# Reading a minibinder's interface with a SnoaL-like protein

The surface this binder covers on its target, a SnoaL-like domain-containing protein from leotiomyceta, combines a short helix, an edge of polar and aromatic side chains, and neighbouring strands rich in nonpolar residues.

Target sequence: MHFLTAAVLFAASLVAATPVDMGPYKAGAKVDPAFAKFVEEYYRVSEDKLSTTALTDLFSADGQLIAAGNPFRGAKGILGIRQALLPPNGNKAWWHLIESATFVGEDAKTQTVSAKIVVQTTFTPGNCSQAHGNAAFTVAKDAKGVPNWVPHTGGLLVYNLTVNTIQTPTNEPCTASKGRRSL

Starting binder, 65 residues: VNVFEIFEEESEEDLEELEEEAEEEAEESEDSEDSFEYNFYQMLKLYRWMRRNGLFRGGEAFAFI

In silico complex, binder last:
């Protein structure tokens, strides 16, 4: 047992979901360069249906997730709606395509950037469908007015998703094409 | 138990009555962002929106967050 070199441990247990596909991503004027990394991590966690604190640590303690005009507040509300829509023990999976980012605005305390996204939902066995929408991310600024786009530091005050269209059959693969796993 | 599976068993008329009751309970529980009554009410509203917009197929709710 302890004859195994300590450096060679459970490497197989480190296999995680692949990062979000950022291939089509196009950042508009004034979009903070850090936004791409933030949104990649946000959706990586969102796509991991077993995540709990990794999801809620993206948000501030009073943060909210708004879906189609319905706010879910705090860690319990945010995790609750994610688990209702993506059950950890279910046959459902989803993945996101991040098409673009648009600077929406800012004030002294906050900055907002909107991501244009496509969400593919897959059931195993079963159907797959596509939704198109915009996700507005509002983060806090520090005392120097710098927006906090660092994931898992509680910077996200509001995630606001608006669904524009639903498409079935989809024009994107049911599973992510760049090494993502269907759950 | 997934609350959306519970809602799926209900008629639109029963869901409308449930939403009215849930709204009243949520308003009386105004006190916190993690109120069970508040979050239940928001879940029910989202479910009804999804159902009205055809986000259910073969008894399955499509995800988008």
């Amino acid at each position: 047992m302890h004859f195994l070199t300590a450096a060679v441990l459970f490497a197989a247990s480190l296999v995680a979901a692949t990062p979000v596909d950022m291939g089509p991503y196009k950042a508009g004027a004034k979009v903070d360069p850090a936004f791409a990394k933030f949104v990649e991590e946000y959706y990586r966690v969102s796509e991991d249906k077993l995540s709990t604190t990794a999801l809620t640590d993206l948000f501030s303690a009073d943060g909210q997730l708004i879906a189609a005009g319905n706010p879910f507040r705090g860690a319990k509300g945010i995790l609750g709606i994610r688990q209702a829509l993506l059950p950890p023990n279910g046959n459902k999976a989803w993945w996101h395509l991040i098409e673009s980012a648009t600077f929406v605005g800012e004030d002294a305390k906050t900055q907002t950037v909107s991501a244009k996204i496509v969400v593919q939902t897959t059931f195993t066995p079963g159907n797959c469908s596509q939704a198109h929408g915009n996700a507005a991310f509002t983060v806090a600024k520090d005392a120097k007015g710098v927006p906090n786009w660092v994931p898992h530091t509680g910077g996200l005050l509001v995630y606001n998703l608006t669904v524009n269209t639903i498409q079935t059959p989809t024009n994107e693969p049911c599973t992510a094409s760049k090494g993502r796993r269907s759950l | 138990v997934n609350v959306f599976e519970i809602f799926e068993e209900e008629s639109e008329e029963d869901l409308e009555e449930l939403e009215e009751e849930a709204e009243e309970e949520a308003e009386e529980s105004e006190d916190s962002e993690d109120s069970f009554e508040y979050n239940f009410y928001q879940m029910l509203k989202l479910y009804r929106w999804m159902r009205r917009n055809g986000l259910f197929r073969g008894g399955e709710a499509f995800a988008f967050i």

The binder's first helix meets target Ala84 and Leu85, its third helix lies along target Asn70 to Arg73, and its tail reaches target Trp94. All structures and outcomes here are computed from models of the interface, not measured. Each mutant is made from, and compared with, the best design so far.

## 1. p.Phe4Tyr + p.Lys45Arg + p.Met50Leu

Binder Phe4 rests on target Ala84 and Leu85, binder Lys45 grazes target Asn70, and binder Met50 meets target Leu85. How would you characterise the impact on the bound state?

Result: It is predicted to be destabilised. Binder Tyr4 hydrogen-bonds to target Ala84's backbone, but neither it nor binder Leu50 retains the packing on target Leu85, a plausible cost.

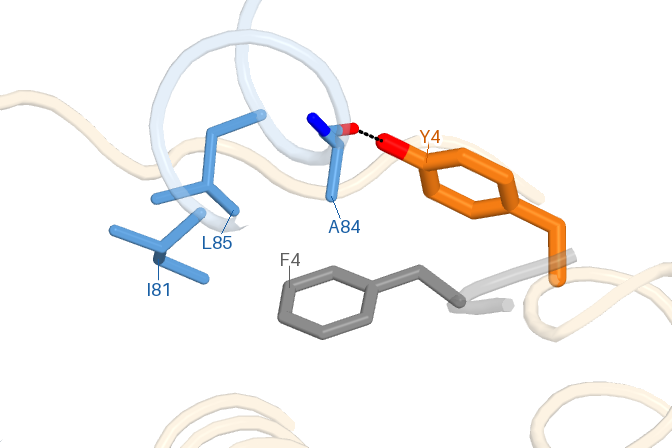
Binder p.Phe4Tyr beside target Ile81, Ala84 and Leu85, with the old side chain gray, the new one orange and target residues blue. The close-ups each come from a single predicted structure, whose polar contacts are dashed; some don't hold up in repeat predictions, and the text doesn't count them.

## 2. p.Trp49Phe + p.Leu55Asn + p.Glu60Asp

Binder Trp49 touches target Ala68 and Val163, while binder Leu55 and Glu60 meet target Ile166 and Phe123, respectively. In your opinion, does affinity go up or down?

Result: Neither, the prediction suggests. Binder Phe49 keeps only target Ala68, and the other replacements merely brush the target, so the weakened contacts may be peripheral.

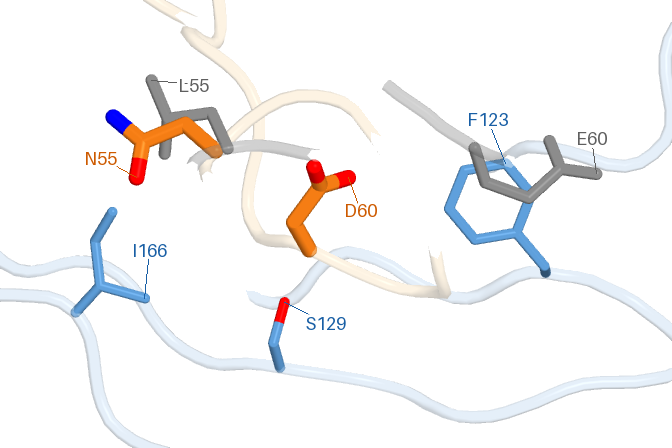
Binder p.Glu60Asp + p.Leu55Asn near target Phe123, Ser129 and Ile166, with the old binder overlaid on the new pose.

## 3. p.Phe4Tyr + p.Asn39Gln + p.Leu46Val

Binder Phe4 covers target Ala84 and Leu85, and binder Asn39 skims target Phe72 and Gly77. Binder Leu46 nestles among target Ala67, Asn70, Phe72 and Ile81. Weaker or stronger?

Result: Weaker, as modelled. Binder Tyr4 keeps its packing this time, but the shorter Val46 misses target Ile81, perhaps leaving a nonpolar hollow underfilled.

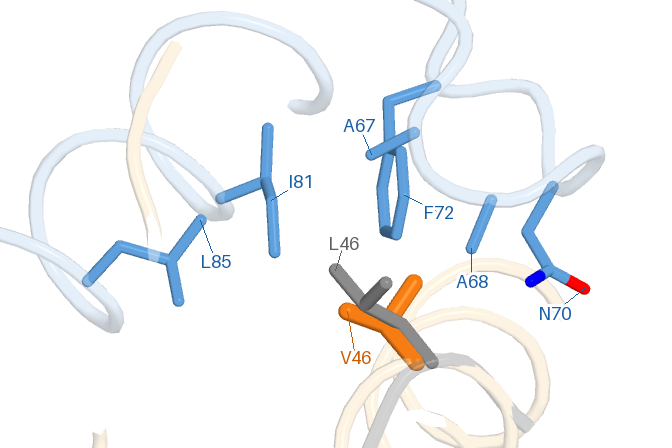
Binder p.Leu46Val among target Ala67, Asn70, Phe72 and Ile81.

## 4. p.Glu33Ala + p.Leu55Met + p.Ile65Val

Binder Glu33 touches target Arg73, and binder Leu55 target Ile166. The binder's terminal Ile65 sits among target Leu65, Ile81, Arg82, Leu85 and Trp94. Would you expect the hold to loosen?

Result: No, the predicted hold is about unchanged. Binder Val65 loses target Ile81 and a backbone hydrogen bond to target His96, while binder Met55 adds target Val163, possibly compensating.

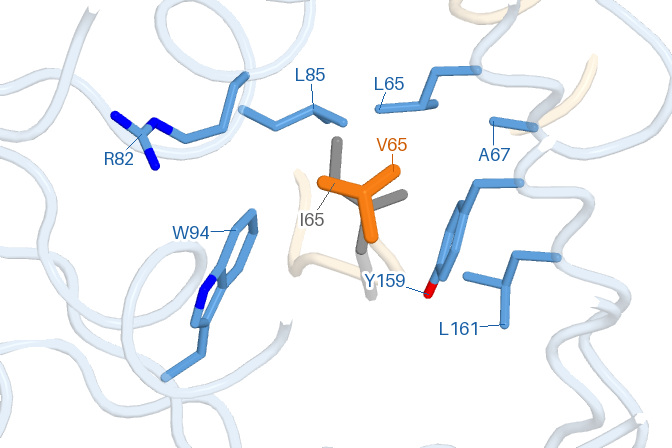
Binder p.Ile65Val among target Leu65, Arg82, Leu85 and Trp94.

## 5. p.Gln42Asn + p.Leu55Phe + p.Ala63Phe

Binder Gln42 lies against target Pro71 and Phe72, binder Leu55 against target Ile166, and binder Ala63 against target Leu85 and Trp94. Is this mutant predicted to be the better binder?

Result: Yes, predicted better, and all three mutations carry forward. Binder Phe63 spans target Leu85 and Val163, probably burying nonpolar surface beyond alanine's reach. Binder Asn42 and Asn39 hydrogen-bond to the backbones of target Pro71 and Arg73, respectively, while binder Phe55 makes little contact. No mutation can be credited alone.

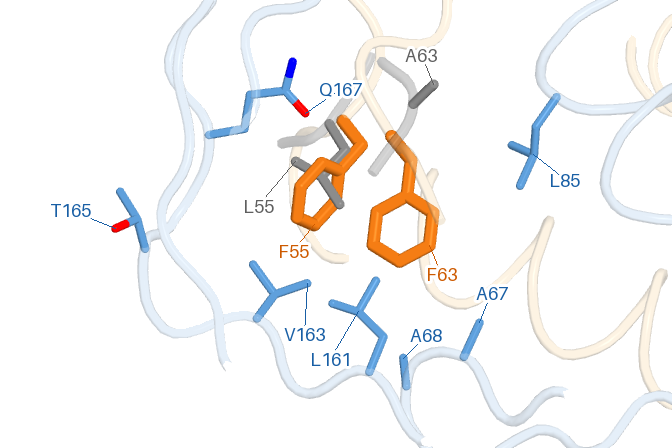
Binder p.Ala63Phe + p.Leu55Phe near target Leu85, Leu161 and Val163.

## 6. p.Phe4Met + p.Met50Trp + p.Phe64Trp

Binder Phe4 and Met50 share target Leu85. Binder Phe64 covers target Trp94, Val119, Ala131, Leu161 and Val163. Does this mutant sacrifice binding strength?

Result: No, predicted strength is preserved. Binder Met4 keeps phenylalanine's contacts, binder Trp50 switches to target Val163, and binder Trp64 adds target Ile117 and His132. Extra bulk brings no evident net benefit.

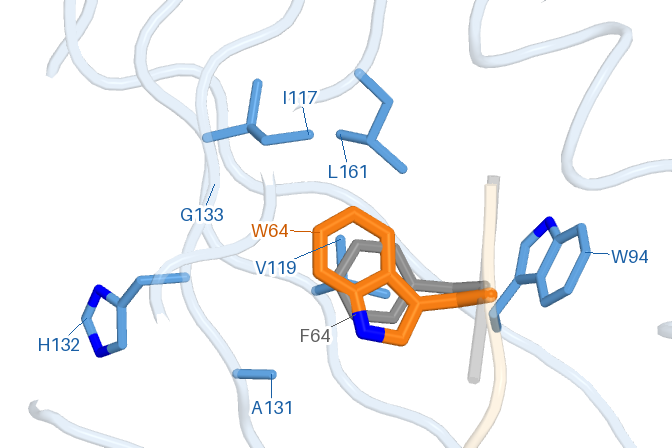
Binder p.Phe64Trp near target Trp94, Ile117, Val119 and His132.

## 7. p.Tyr38Phe + p.Phe55Tyr + p.Phe64Leu

Binder Tyr38 touches target Pro71 and hydrogen-bonds to target Arg73. Binder Phe55 grazes target Val163, and binder Phe64 covers the strand patch around target Val119. How would you characterise the effect on the bound state?

Result: It is essentially unaltered in the model. Binder Phe38 keeps the packing without the hydrogen bond, suggesting that the hydroxyl is dispensable. Binder Tyr55 reaches target Ile166, while binder Leu64 relinquishes target Leu161 and Val163.

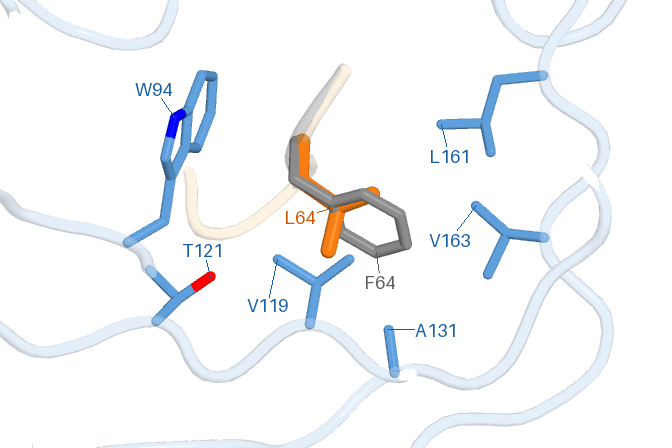
Binder p.Phe64Leu near target Trp94, Val119 and Ala131.

## 8. p.Phe4Ile + p.Met43Tyr + p.Arg57Leu

Binder Phe4 meets target Ala84 and Leu85, binder Met43 lies between target Phe72, Gly80 and Ile81, and binder Arg57 touches target Pro169. Would you say affinity moves up or down?

Result: Down, by prediction. Binder Ile4 makes no lasting contact, binder Tyr43 trades target Gly80 for Ala84, and binder Leu57 moves to target Asn127. Lost packing at position 4 may contribute.

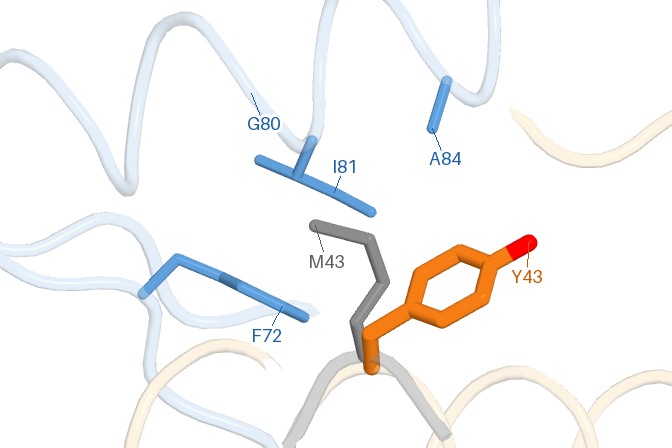
Binder p.Met43Tyr beside target Phe72, Gly80, Ile81 and Ala84.

## 9. p.Trp49Ile + p.Phe62Asn + p.Phe64Val

Binder Trp49 touches target Ala68, binder Phe62 spreads over target Thr121, Phe123 and Asn127 to Ser129, and binder Phe64 covers the target's Val119 patch. Weaker or stronger?

Result: Neither, as computed. All three replacements pack less extensively, although binder Asn62 hydrogen-bonds to target Ser129, which may offset some loss. Position 64 again seems not to need a ring.

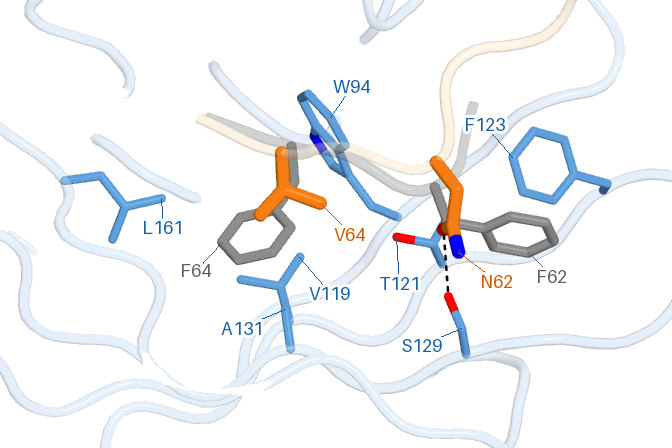
Binder p.Phe64Val + p.Phe62Asn near target Trp94, Val119, Phe123 and Ser129.

## 10. p.Glu33Trp + p.Phe62Trp + p.Phe64Ser

Binder Glu33 now has no stable contact. Binder Phe62 lies beside target Thr121 and Phe123, and binder Phe64 on target Trp94 and the Val119 patch. Would you expect a looser hold?

Result: No, the predicted hold tightens, and this becomes the best design so far. Binder Trp33 lies against target Gln64 and Arg73, bonding to the latter through its backbone; aromatic rings often pair well with arginine. Binder Trp62's backbone and binder Ser64 both hydrogen-bond to target Thr121. Together, these gains may outweigh the packing lost at position 64.

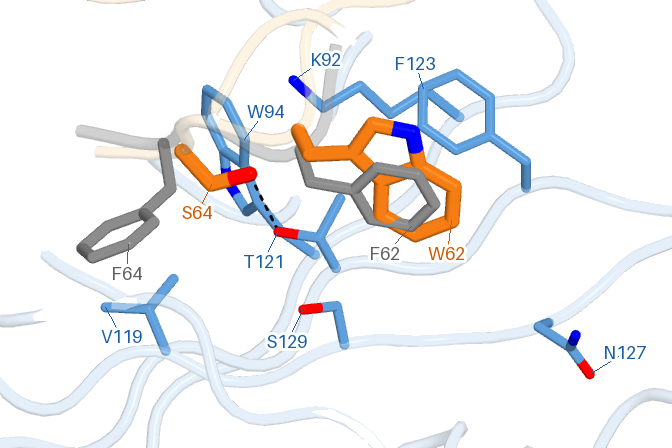
Binder p.Phe62Trp + p.Phe64Ser near target Trp94, Thr121 and Phe123.

## 11. p.Asp31Gln + p.Ser35Met + p.Asn39Thr

Binder loop residues Asp31 and Ser35 make no consistent contact. Binder Asn39 touches target Gly77 and hydrogen-bonds to target Arg73's backbone. Is this mutant predicted to bind better?

Result: No, predicted far worse. Binder Met35 reaches target Arg73, but binder Thr39 loses the hydrogen bond, as does binder Trp33, and binder Asp34 disengages. Disruption around that arginine probably contributes.

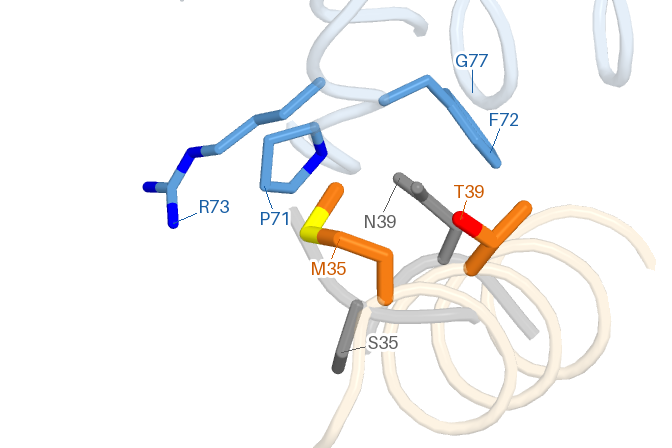
Binder p.Asn39Thr + p.Ser35Met near target Phe72, Arg73 and Gly77.

## 12. p.Ile6Val + p.Met43Tyr + p.Ala61Val

Binder Ile6 has no regular partner, binder Met43 meets target Phe72, Ile81 and Ala84, and binder Ala61's backbone hydrogen-bonds to target Lys92. Is binding strength sacrificed?

Result: Yes, predicted strength falls. Binder Val61 keeps its bond, and binder Tyr43 gains hydrogen bonds to the backbone of target Gly80 and Ile81. However, binder Trp33 and Asn39 lose theirs to target Arg73. The rigid ring may fit less comfortably than flexible methionine.

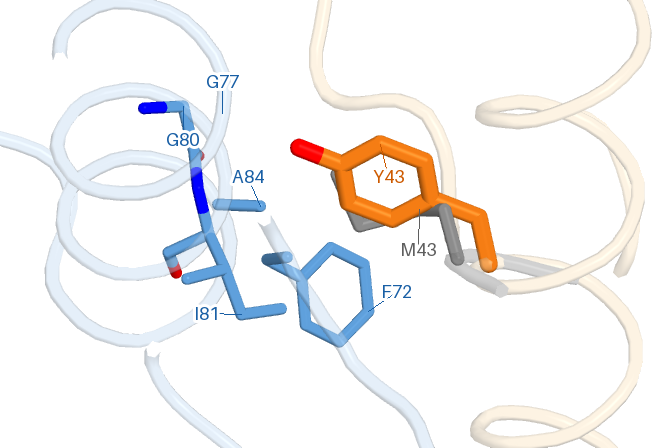
Binder p.Met43Tyr beside target Phe72, Gly80, Ile81 and Ala84.

## 13. p.Val3Ala + p.Asn39Arg + p.Phe55Tyr

Binder Val3 brushes target Ala84, binder Asn39 bonds to target Arg73's backbone, and binder Phe55 now rests on target Val163 and Ile166. How would you characterise the impact on the bound state?

Result: The model has it destabilised. Binder Tyr55 keeps both contacts, Ala3 has none, and Arg39 turns to target Lys76. A long, positive side chain plausibly suits this basic edge less well than asparagine.

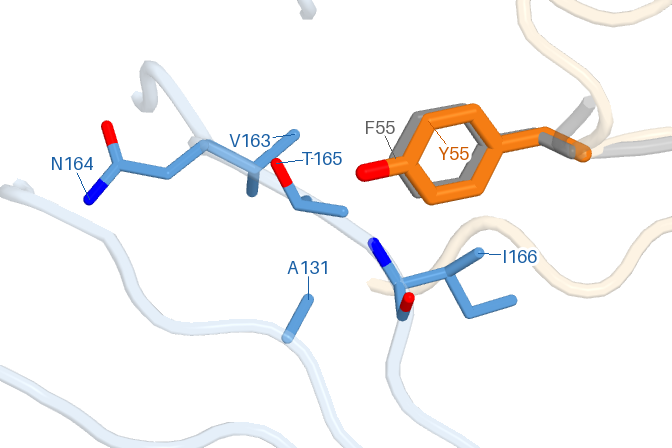
Binder p.Phe55Tyr near target Val163 and Ile166.

## 14. p.Phe4Leu + p.Asp34Glu + p.Phe55Thr

Binder Phe4 touches target Ala84 and Leu85, binder Asp34 target Arg73, and binder Phe55 target Val163 and Ile166. What is your view: affinity up or down?

Result: Down, the calculation says. Binder Leu4 loses target Leu85, binder Thr55 loses target Val163, and binder Glu34 disengages despite keeping its charge. These losses may add up.

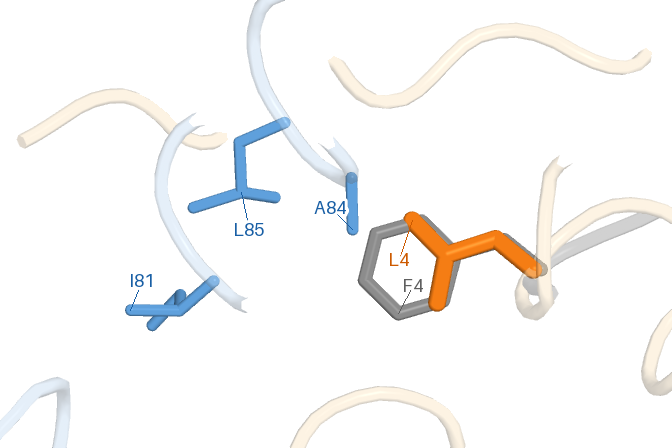
Binder p.Phe4Leu beside target Ile81, Ala84 and Leu85.

## 15. p.Phe4Leu + p.Tyr38Asp + p.Glu60Asp

Binder Phe4 covers target Ala84 and Leu85, binder Tyr38 leans on and hydrogen-bonds to target Arg73, and binder Glu60 meets target Phe123. Weaker or stronger?

Result: Much weaker, by prediction. Binder Leu4 again misses target Leu85, while binder Asp60 keeps its contact. Binder Asp38 finds no partner, despite a charge that could complement arginine. Since phenylalanine was tolerated there, losing the ring probably matters.

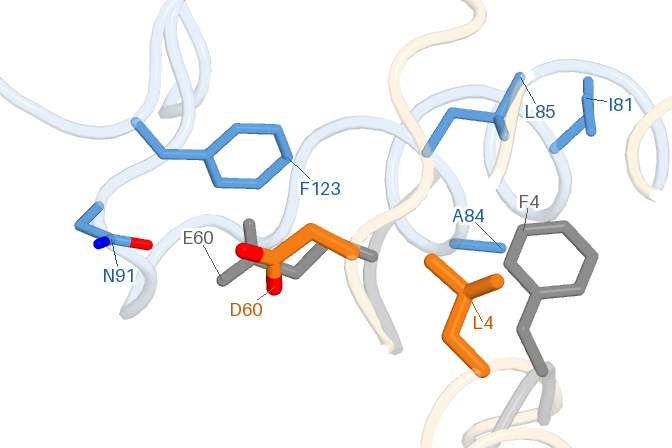
Binder p.Phe4Leu + p.Glu60Asp near target Ala84, Leu85 and Phe123.

## 16. p.Met43Val + p.Ala61Glu + p.Ile65Trp

Binder Met43 meets target Phe72, Ile81 and Ala84, and binder Ala61's backbone bonds to target Lys92. Binder Ile65 sits among target Leu65, Leu85, Trp94 and Leu161. Would you expect the hold to loosen?

Result: Yes, the predicted hold loosens greatly. Binder Glu61 gains a salt bridge to target Lys92, and binder Trp65 reaches target Tyr42 and Tyr159, but binder Val43 retains only target Phe72. Binder contacts with target Arg73 also fall away. A short residue at 43 and a bulky one at 65 may unseat the binder.

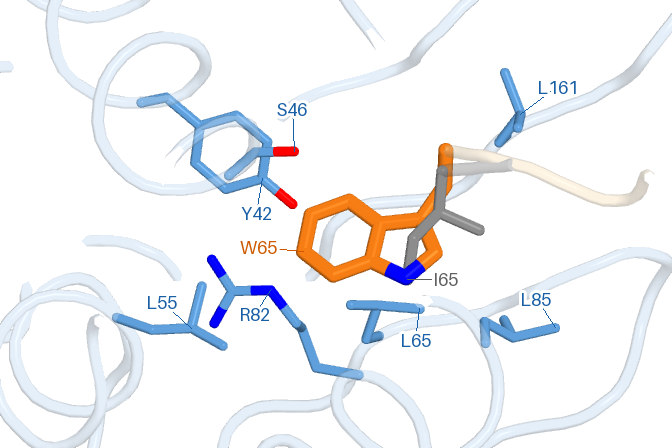
Binder p.Ile65Trp among target Tyr42, Leu65, Arg82 and Leu85.

## What this target wants

The overall best is mutant 10, which also carries mutant 5's mutations. It is predicted to bind far better than the start, with a confidently modelled interface.

Final binder: VNVFEIFEEESEEDLEELEEEAEEEAEESEDSWDSFEYNFYNMLKLYRWMRRNGFFRGGEAWFSI

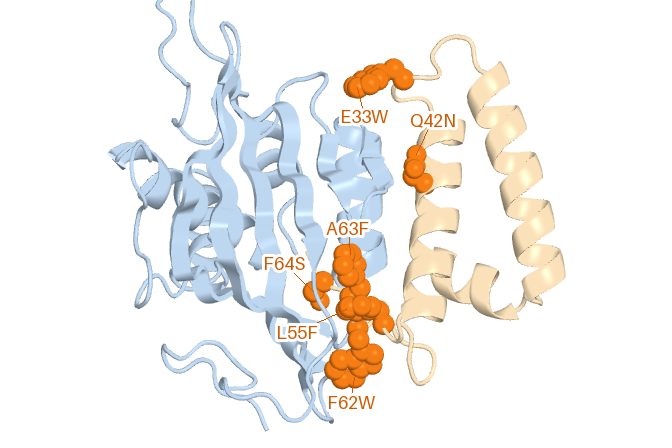
The final complex, with the target pale blue, the binder pale orange and side chains that differ from the start as orange spheres.

Because mutations came in groups, individual preferences remain inferences. Along the target's Pro71 to Arg73 edge, the predictions favor binder Trp33, Asp34, an aromatic ring at 38, and short amides at 39 and 42 that hydrogen-bond to the target's backbone.

Around target Phe72, Ile81 and Leu85, they favor nonpolar side chains with enough reach: binder Phe4, Met43, Leu46 and Phe63. In the binder's tail, they favor Trp62 beside target Phe123 and a medium-sized aliphatic residue at 65. Position 64 tolerates many sizes, with serine offering a hydrogen bond to target Thr121.

The predictions argue against tyrosine, isoleucine or leucine at binder position 4, aspartate at 38, replacing Asn39 or Met43, shortening Leu46, and tryptophan at 65. They also discourage gaining a new contact at the expense of the network around target Arg73.